The starting design is a 116-residue nanobody (VHH) that sits against a mostly helical face of its target, a bacterial DUF4160 domain-containing protein. All structures here are predicted, and every outcome is calculated from the modelled interface rather than measured.

Target sequence: MPQVFKIGSYWVYFWANENEPLEPIHVHVAQGAPSANATKIWITRAGKCYLSNNNSQIPPRVLRNIMAIIEARSAEVVAKWTSFFGEAHYFC

Starting design: QLQLVESGGGLVQAGGSLRLSCTASGSVDWMGWFRQGPGKEREFVAVILWSEGTTYYVDSVKGRFTISRDNAKNTLYLQMNSLKSEDTAVYYCAAIATYDTSRKYWGKGTRVTVSS

The predicted pose of the binder on its target:
Amino acid sequence: MPQVFKIGSYWVYFWANENEPLEPIHVHVAQGAPSANATKIWITRAGKCYLSNNNSQIPPRVLRNIMAIIEARSAEVVAKWTSFFGEAHYFC
Amino acid sequence: QLQLVESGGGLVQAGGSLRLSCTASGSVDWMGWFRQGPGKEREFVAVILWSEGTTYYVDSVKGRFTISRDNAKNTLYLQMNSLKSEDTAVYYCAAIATYDTSRKYWGKGTRVTVSS
Repeated sequence: MPQVFKIGSYWVYFWANENEPLEPIHVHVAQGAPSANATKIWITRAGKCYLSNNNSQIPPRVLRNIMAIIEARSAEVVAKWTSFFGEAHYFC
Repeated sequence: QLQLVESGGGLVQAGGSLRLSCTASGSVDWMGWFRQGPGKEREFVAVILWSEGTTYYVDSVKGRFTISRDNAKNTLYLQMNSLKSEDTAVYYCAAIATYDTSRKYWGKGTRVTVSS
């Protein structure tokens, strides 16, 4: 499981087995151990965040802050994803 | 089209201080600082979320650098204290504009050289 970076107590990561078929580039956000119910965020072509779901129920103000930080660091997400999977598609 | 203009770079001795500025021509959701050292990739330094003032830093600069803003002047600052030779880089201002979701905007950069 590639971890990209940490924001406070939250890890930003993606699953290594997202590869049949490869989904559009995204990250999961979880506090503590990785979970099937982690919040999922698409990374857009413009390097912005598009929320897929907030299944782990991160408080709205905290989530907004996390998404802005991921936007600022979106190049790290794209670089790690592309290094791992060889390519990236974008949800939007 | 959002314009970002940095200033404040220069030559400074290790242990010294320097303050960078970046003025934005329009409304932003966040602004931040990045840097590119010799032979290195551009790296994240710090970001401020414009409306709330929330800040976030890469670990290597925590306690030494302070990001701040002046809403009236639409200006971002980076106060750099206890400078090290490793901080030598071109420093770039970056932003997401409030009303233009198509791209991140970048300044042309300002060079900081830390000598021993």

Numbering is sequential along each chain, not by an antibody scheme. The binder's Trp30, Phe34, Phe44 and Val47 gather around target Ala72, and Trp30 also hydrogen-bonds to target Glu71. Binder Leu49 lies on target Asn65 and Ala68, while binder Glu52 forms salt bridges with target Arg61 and Arg64. Binder Tyr56 reaches between the helical face and the target strand carrying Lys6 and Ile7. Elsewhere, binder Thr101 rests on target Lys48, and binder Lys104 hydrogen-bonds to target Ser74 and the Glu71 backbone. This design is the first reference, and each step is compared with the reference of the moment.

## Step 1: Y56L

Y56L is computed to be strongly unfavorable, and the reference stays. The binder's tyrosine packs against target Ile7 and Ile69 and hydrogen-bonds to Arg73 and the Lys6 backbone. Leucine is hydrophobic but shorter, and its side chain cannot make either bond. The variant has no reliable pose, so which loss matters is uncertain.

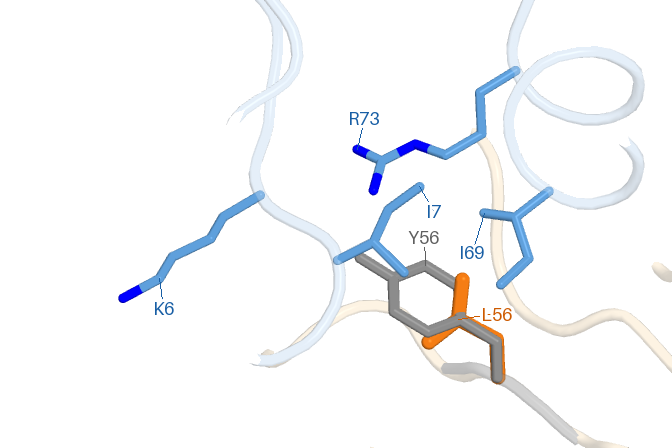
Y56L laid onto the reference pose near target Lys6, Ile7, Ile69 and Arg73, with the old side chain gray, the new one orange and target residues blue. These views use one predicted model apiece and draw its polar contacts as dashes; some don't hold up in repeat predictions, and the text doesn't count them.

## Step 2: D29A+Y56E

D29A+Y56E ranks higher and becomes the reference. Binder position 29 has no consistent target contact as either aspartate or alanine. Glu56 keeps only the tyrosine's packing on target Ile69. Binder Glu52 gains a hydrogen bond to target Asn65 and binder Thr101 a backbone hydrogen bond to target Lys48, while binder Trp30 leaves target Ala68. This mix of gains and losses does not clearly explain the result, and neither substitution can be credited alone.

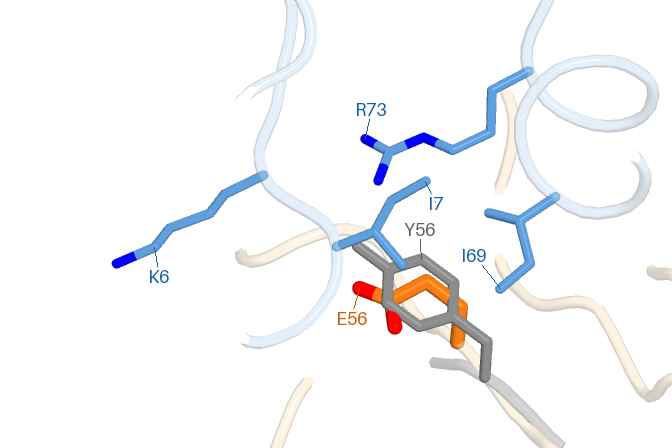
Y56E beside target Lys6, Ile7, Ile69 and Arg73.

## Step 3: E56Y+I96W

Predicted affinity increases with E56Y+I96W, and both substitutions join Ala29 in the new reference. The restored Tyr56 recovers its contacts with target Lys6, Ile7 and Arg73. Where binder Ile96 only grazes target Lys48 and Glu71, the broad tryptophan ring lies against Ala46, Gly47 and Lys48.

The binder's Trp30, Phe34 and Thr54 also gain packing on target Ala68, Ala72 and Asn65 respectively, although the hydrogen bonds acquired in step 2 disappear. Fuller packing probably helps, but this step cannot divide the gain between the substitutions.

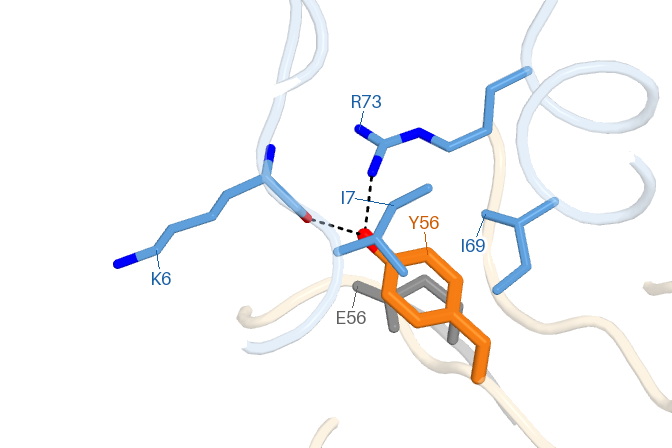
E56Y beside target Lys6, Ile7, Ile69 and Arg73.

## Step 4: E52D

The E52D variant is expected to be a much weaker binder and is set aside. Binder Glu52 packs against target Arg61 and pairs its charge with Arg61 and Arg64, whereas the aspartate variant cannot be placed with confidence. Aspartate carries the same charge on a chain one methylene shorter, so negative charge alone is evidently not enough. The shorter chain may hold the carboxylate in an awkward place.

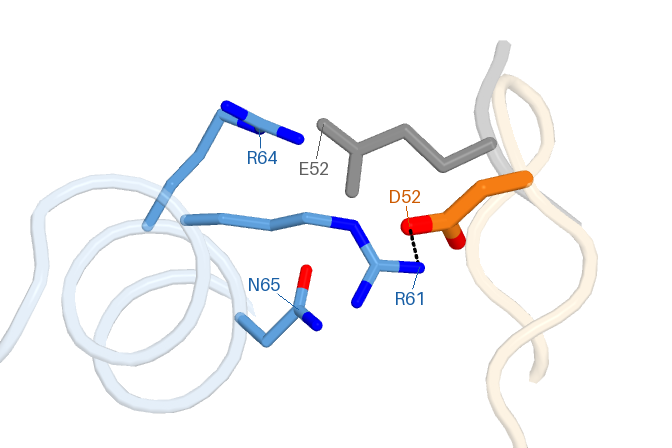
E52D near target Arg61, Arg64 and Asn65.

## Step 5: S102T

S102T leaves predicted affinity about the same, so the reference keeps serine. Both side chains only brush target Ala46. Threonine's extra methyl group seems to fit at this edge of the interface without finding anything useful to pack against.

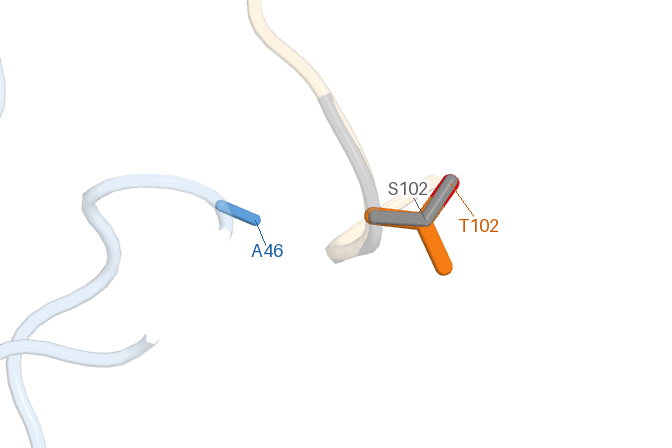
S102T next to target Ala46.

## Step 6: L49N+E52S

L49N+E52S ranks far lower and is not kept. In the reference, binder Leu49 covers target Asn65 and Ala68, and binder Glu52 pairs with target Arg61 and Arg64. The variant puts a polar amide in place of a hydrophobic side chain and removes the carboxylate, and no dependable pose emerges. On this evidence, either change could be responsible.

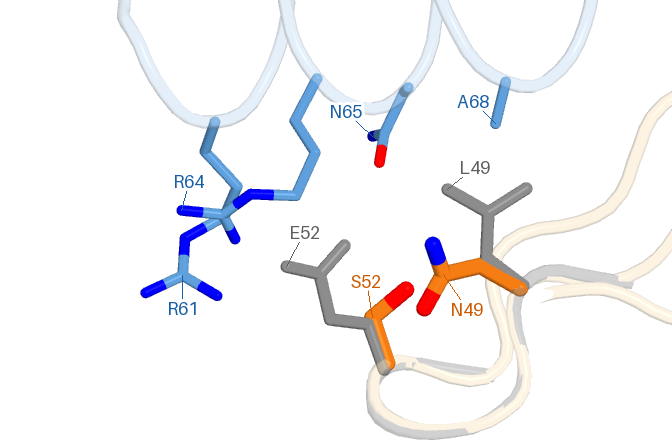
L49N+E52S laid onto the reference pose, with target Arg61, Arg64, Asn65 and Ala68.

## Step 7: W96T+T101G

With W96T+T101G, predicted affinity decreases sharply, and the reference holds. Binder Thr96 gives up the tryptophan's packing on target Ala46, Gly47 and Lys48 and scarcely reaches Glu71. Binder Thr101 has only slight contact with target Ala46, Lys48 and Tyr50, and the glycine replacing it makes a backbone hydrogen bond to Lys48.

Binder Glu52 gains a hydrogen bond to target Asn65, but binder Trp30 loses its packing on target Glu71, and binder Phe34 and Phe44 lose theirs on target Ala72. The added hydrogen bonds apparently do not make up for the lost aromatic packing.

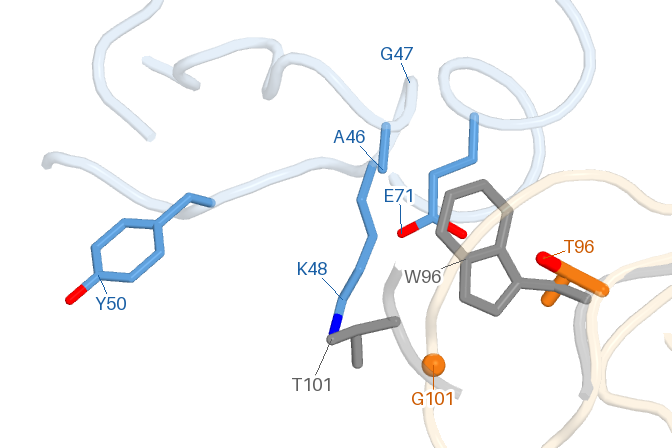
W96T+T101G with target Ala46, Gly47, Lys48, Tyr50 and Glu71.

## Step 8: T54S+W96I

T54S+W96I is computed to be highly unfavorable, and neither substitution is carried forward. Binder Thr54 packs against target Asn65, which serine, lacking the methyl group, hardly touches. Binder Ile96 keeps contact with target Lys48 but not with Ala46 or Gly47. Both substitutions reduce packing, and their shares of the loss are not separated here.

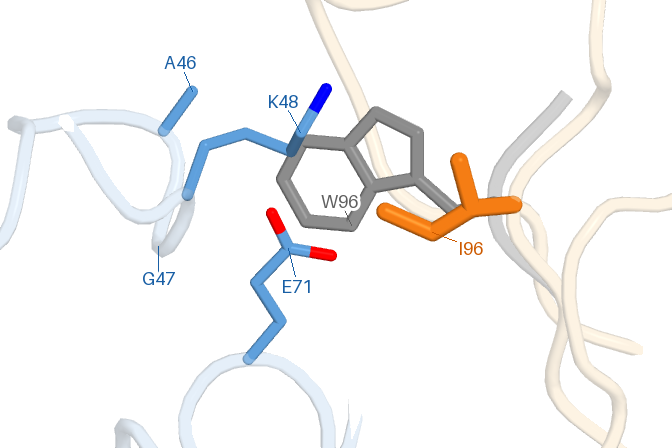
W96I with target Ala46, Gly47, Lys48 and Glu71.

## Step 9: Y56K+T101S

Y56K+T101S is expected to give a far weaker binder, so the reference is unchanged. The variant has no trustworthy pose. Binder Thr101 is only marginally in contact beforehand, while Tyr56 both packs and hydrogen-bonds, making position 56 the likelier cause. Lysine removes the ring and would bring a positive charge close to target Arg73. Repulsion there would fit the tolerance of glutamate in step 2, though neither charged residue is tested alone.

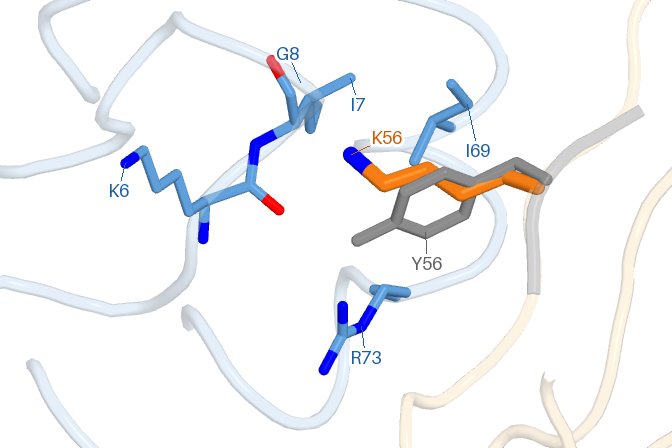
Y56K laid onto the reference pose, with target Lys6, Ile7, Gly8, Ile69 and Arg73.

## Step 10: E52S+S102V

E52S+S102V ranks about level with the reference and does not replace it. Binder Val102 skims target Ala46 just as serine does. Binder Ser52 makes no lasting target contact, so the salt bridges to target Arg61 and Arg64 vanish at little net cost.

Unless valine compensates in a way the contacts do not show, those bridges are dispensable. Their loss alone is therefore unlikely to explain E52D, and L49N becomes the main suspect in step 6.

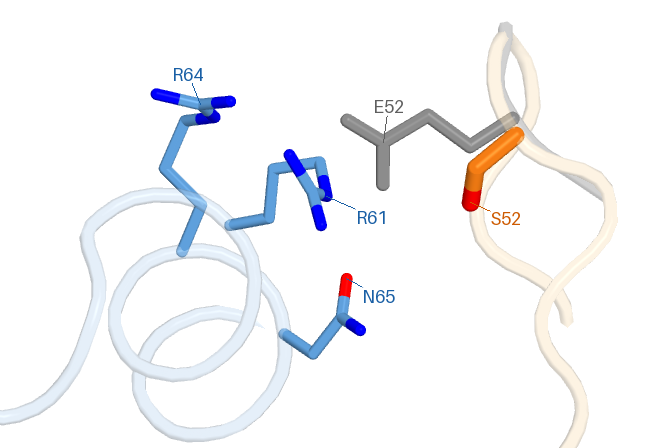
E52S near target Arg61, Arg64 and Asn65.

## Step 11: W96I

Predicted affinity decreases greatly with W96I alone, and tryptophan stays. As in step 8, isoleucine touches target Lys48 but leaves Ala46 and Gly47 uncovered. This substitution is thus sufficient for a large loss without T54S. Alanine and glycine leave the target's backbone relatively exposed, and a flat ring plausibly covers such a surface better than a branched aliphatic chain does.

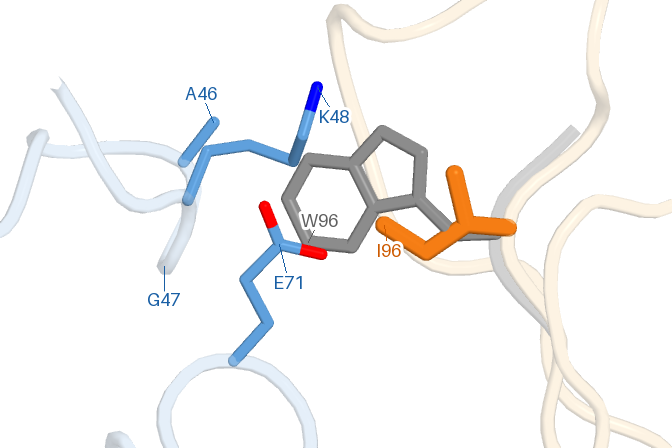
W96I against target Ala46, Gly47, Lys48 and Glu71.

## Step 12: S102R

S102R is computed to be very unfavorable and is dropped. Binder Ser102 barely meets target Ala46, yet with arginine the complex can no longer be modelled confidently. Since threonine and valine are tolerated, the trouble may be arginine's length or its positive charge near target Lys48. A position that contributes little can still limit what fits.

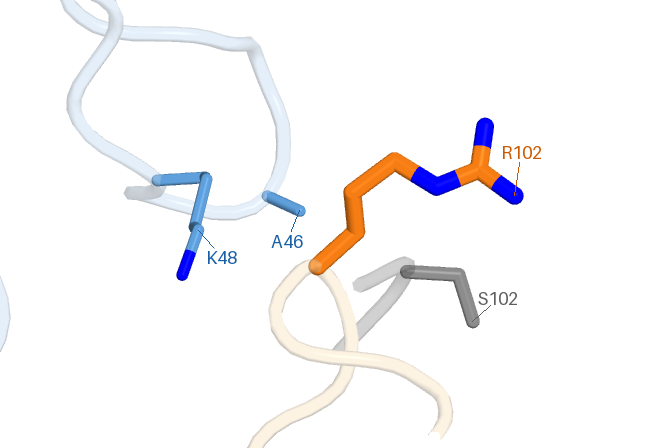
S102R laid onto the reference pose, with target Ala46 and Lys48.

## Step 13: E52D+W96T

The E52D+W96T variant ranks much lower, leaving the reference in place. Binder Asp52 has no salt bridges to the target arginines and only grazes Asn65, while binder Thr96 has no stable target contact. Binder Trp30 loses packing on target Ala68 and Glu71, and binder Phe34 on target Ala72, although binder Thr101 gains a backbone hydrogen bond to target Lys48. As in step 7, threonine at 96 coincides with looser central packing, but E52D is already damaging by itself.

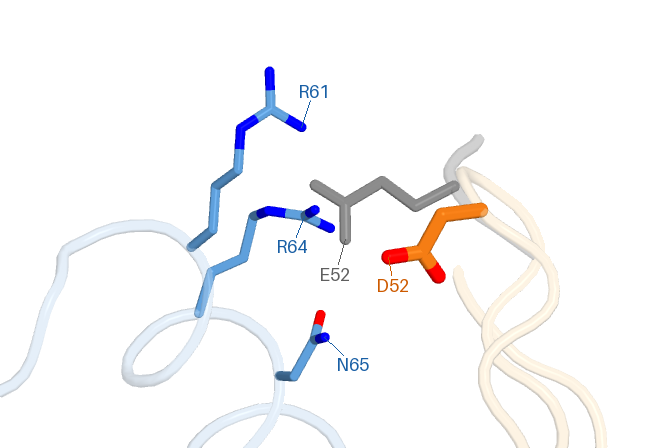
E52D with target Arg61, Arg64 and Asn65.

## Step 14: E52T+S102R

For E52T+S102R, predicted affinity decreases steeply, and the pair is discarded. Threonine removes the charge that binder Glu52 offers target Arg61 and Arg64, and arginine again adds bulk near target Ala46. No reliable pose is found. S102R alone does the same, so this step says little about threonine at 52.

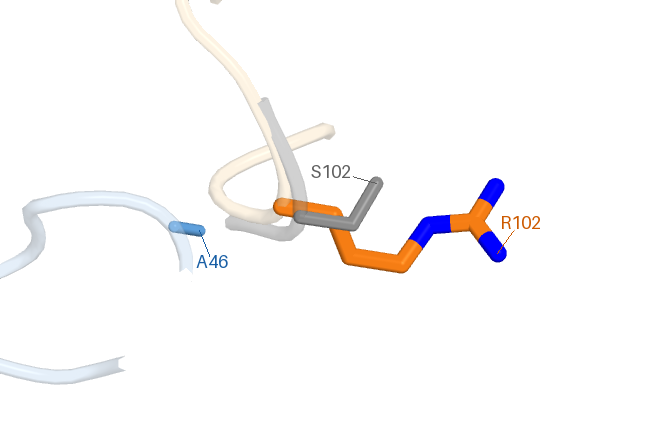
S102R laid onto the reference pose beside target Ala46.

## Step 15: L49V

L49V is expected to make a much weaker binder, and leucine is retained. Binder Leu49 rests on target Asn65 and Ala68, about a helical turn apart, while the valine variant has no well-defined placement. Valine is also hydrophobic, but it is shorter and branches closer to the backbone. The site therefore seems to need leucine's reach and shape as well as its nonpolar character.

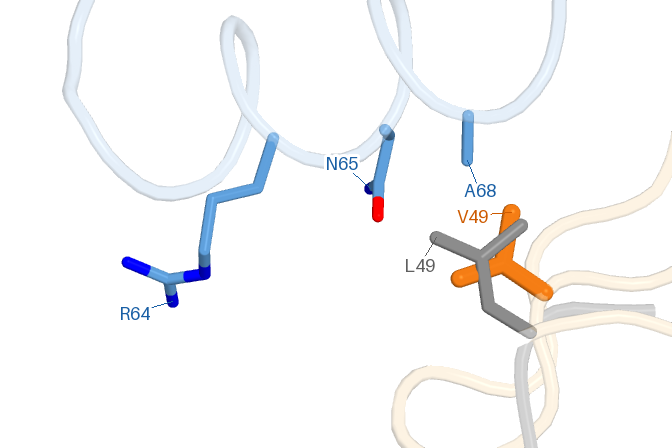
L49V near target Arg64, Asn65 and Ala68.

## Step 16: W96F

W96F is computed to be favorable, and this variant becomes the reference. Binder Phe96 keeps the packing on target Gly47 and Lys48 and trades Ala46 for Glu71. Binder Thr101 also settles against target Lys48.

The smaller ring may fit better between the target's strand and helix while keeping the flat face that isoleucine and threonine lack. Across these variants, aromatic shape appears to count for more than sheer size, and contact with target Ala46 is not required.

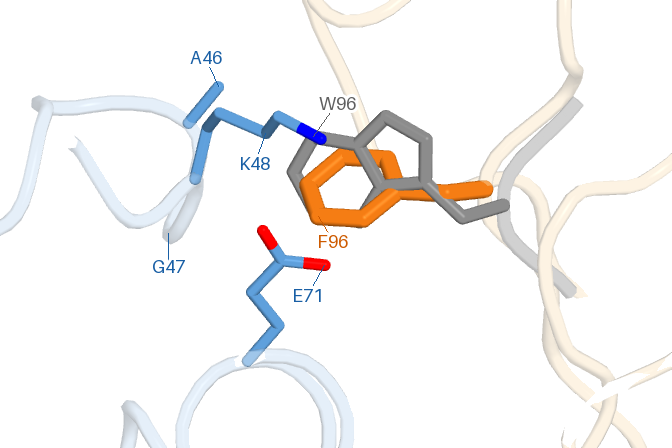
W96F among target Ala46, Gly47, Lys48 and Glu71.

## Step 17: T54N

T54N is computed to be roughly neutral and is not adopted. Binder Asn54 touches target Asn65 only lightly where threonine packs against it, and binder Glu52 loses its packing on target Arg61. Neither contact appears to contribute much.

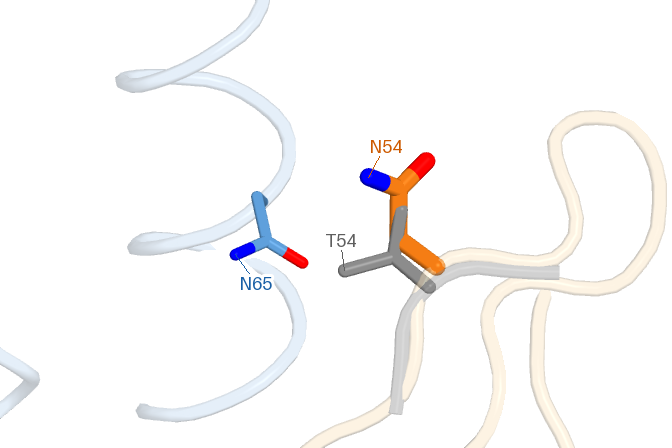
T54N next to target Asn65.

## Step 18: W30L+T54S

W30L+T54S ranks far lower, and the reference stands. Binder Trp30 spans target Ala68, Glu71 and Ala72 and hydrogen-bonds to Glu71. Leucine offers less surface and no side-chain hydrogen-bond donor, and the variant's pose is uncertain. Because looser contact at binder position 54 is tolerated in step 17, W30L is the more probable cause, although it is not isolated.

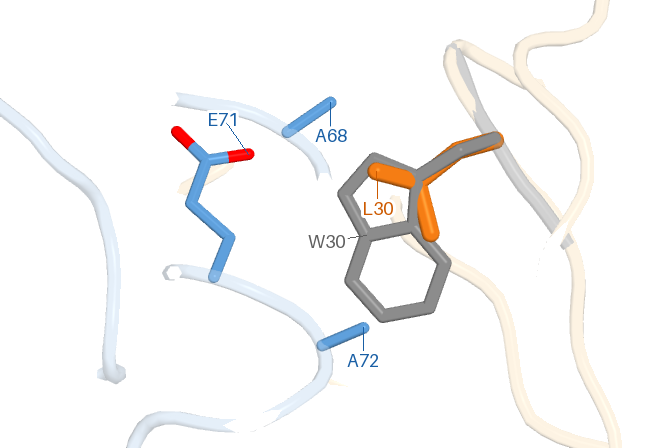
W30L laid onto the reference pose, with target Ala68, Glu71 and Ala72.

## The resulting design

The best design overall is the one from step 16, which ranks far higher than the start and has a confidently predicted interface. It differs from the start by D29A+I96F, with Tyr56 replaced and then restored along the way.

Final design: QLQLVESGGGLVQAGGSLRLSCTASGSVAWMGWFRQGPGKEREFVAVILWSEGTTYYVDSVKGRFTISRDNAKNTLYLQMNSLKSEDTAVYYCAAFATYDTSRKYWGKGTRVTVSS

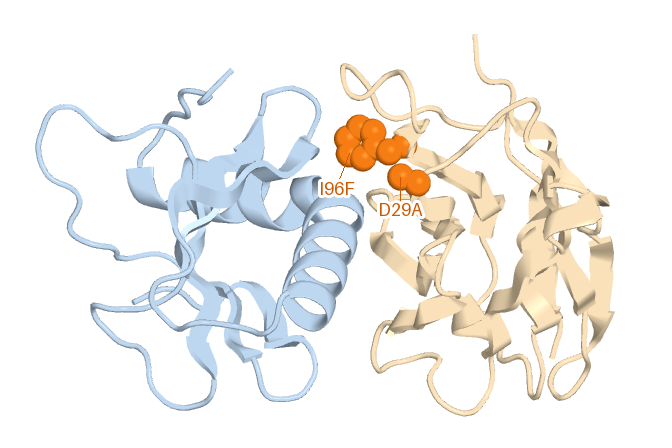
The final complex, with the target pale blue, the binder pale orange and the side chains that differ from the start as orange spheres.

## What this target wants

The predictions favor a binder that covers the target's helical face around Ala68 and Ala72 with aromatic and hydrophobic side chains. That means tryptophan at binder position 30, which also hydrogen-bonds to target Glu71, and leucine at binder position 49. The binder's Phe34, Phe44, Val47 and Lys104 complete this surface but are never varied.

The clearest preference is for an aromatic ring at binder position 96 against target Gly47 and Lys48, with phenylalanine ahead of tryptophan and isoleucine well behind. At binder position 56, tyrosine supplies both packing and hydrogen bonds, although glutamate is accepted alongside D29A. Ala29 is carried along with no separate evidence of benefit.

The binder's edge is more permissive: position 54 takes threonine or asparagine, position 102 takes small uncharged residues, and Glu52 can give way to serine, at least together with S102V. The predictions argue against aspartate at 52, arginine at 102, leucine and probably lysine at 56, a shorter side chain at 49, and giving up the ring at 96 or, most likely, at 30.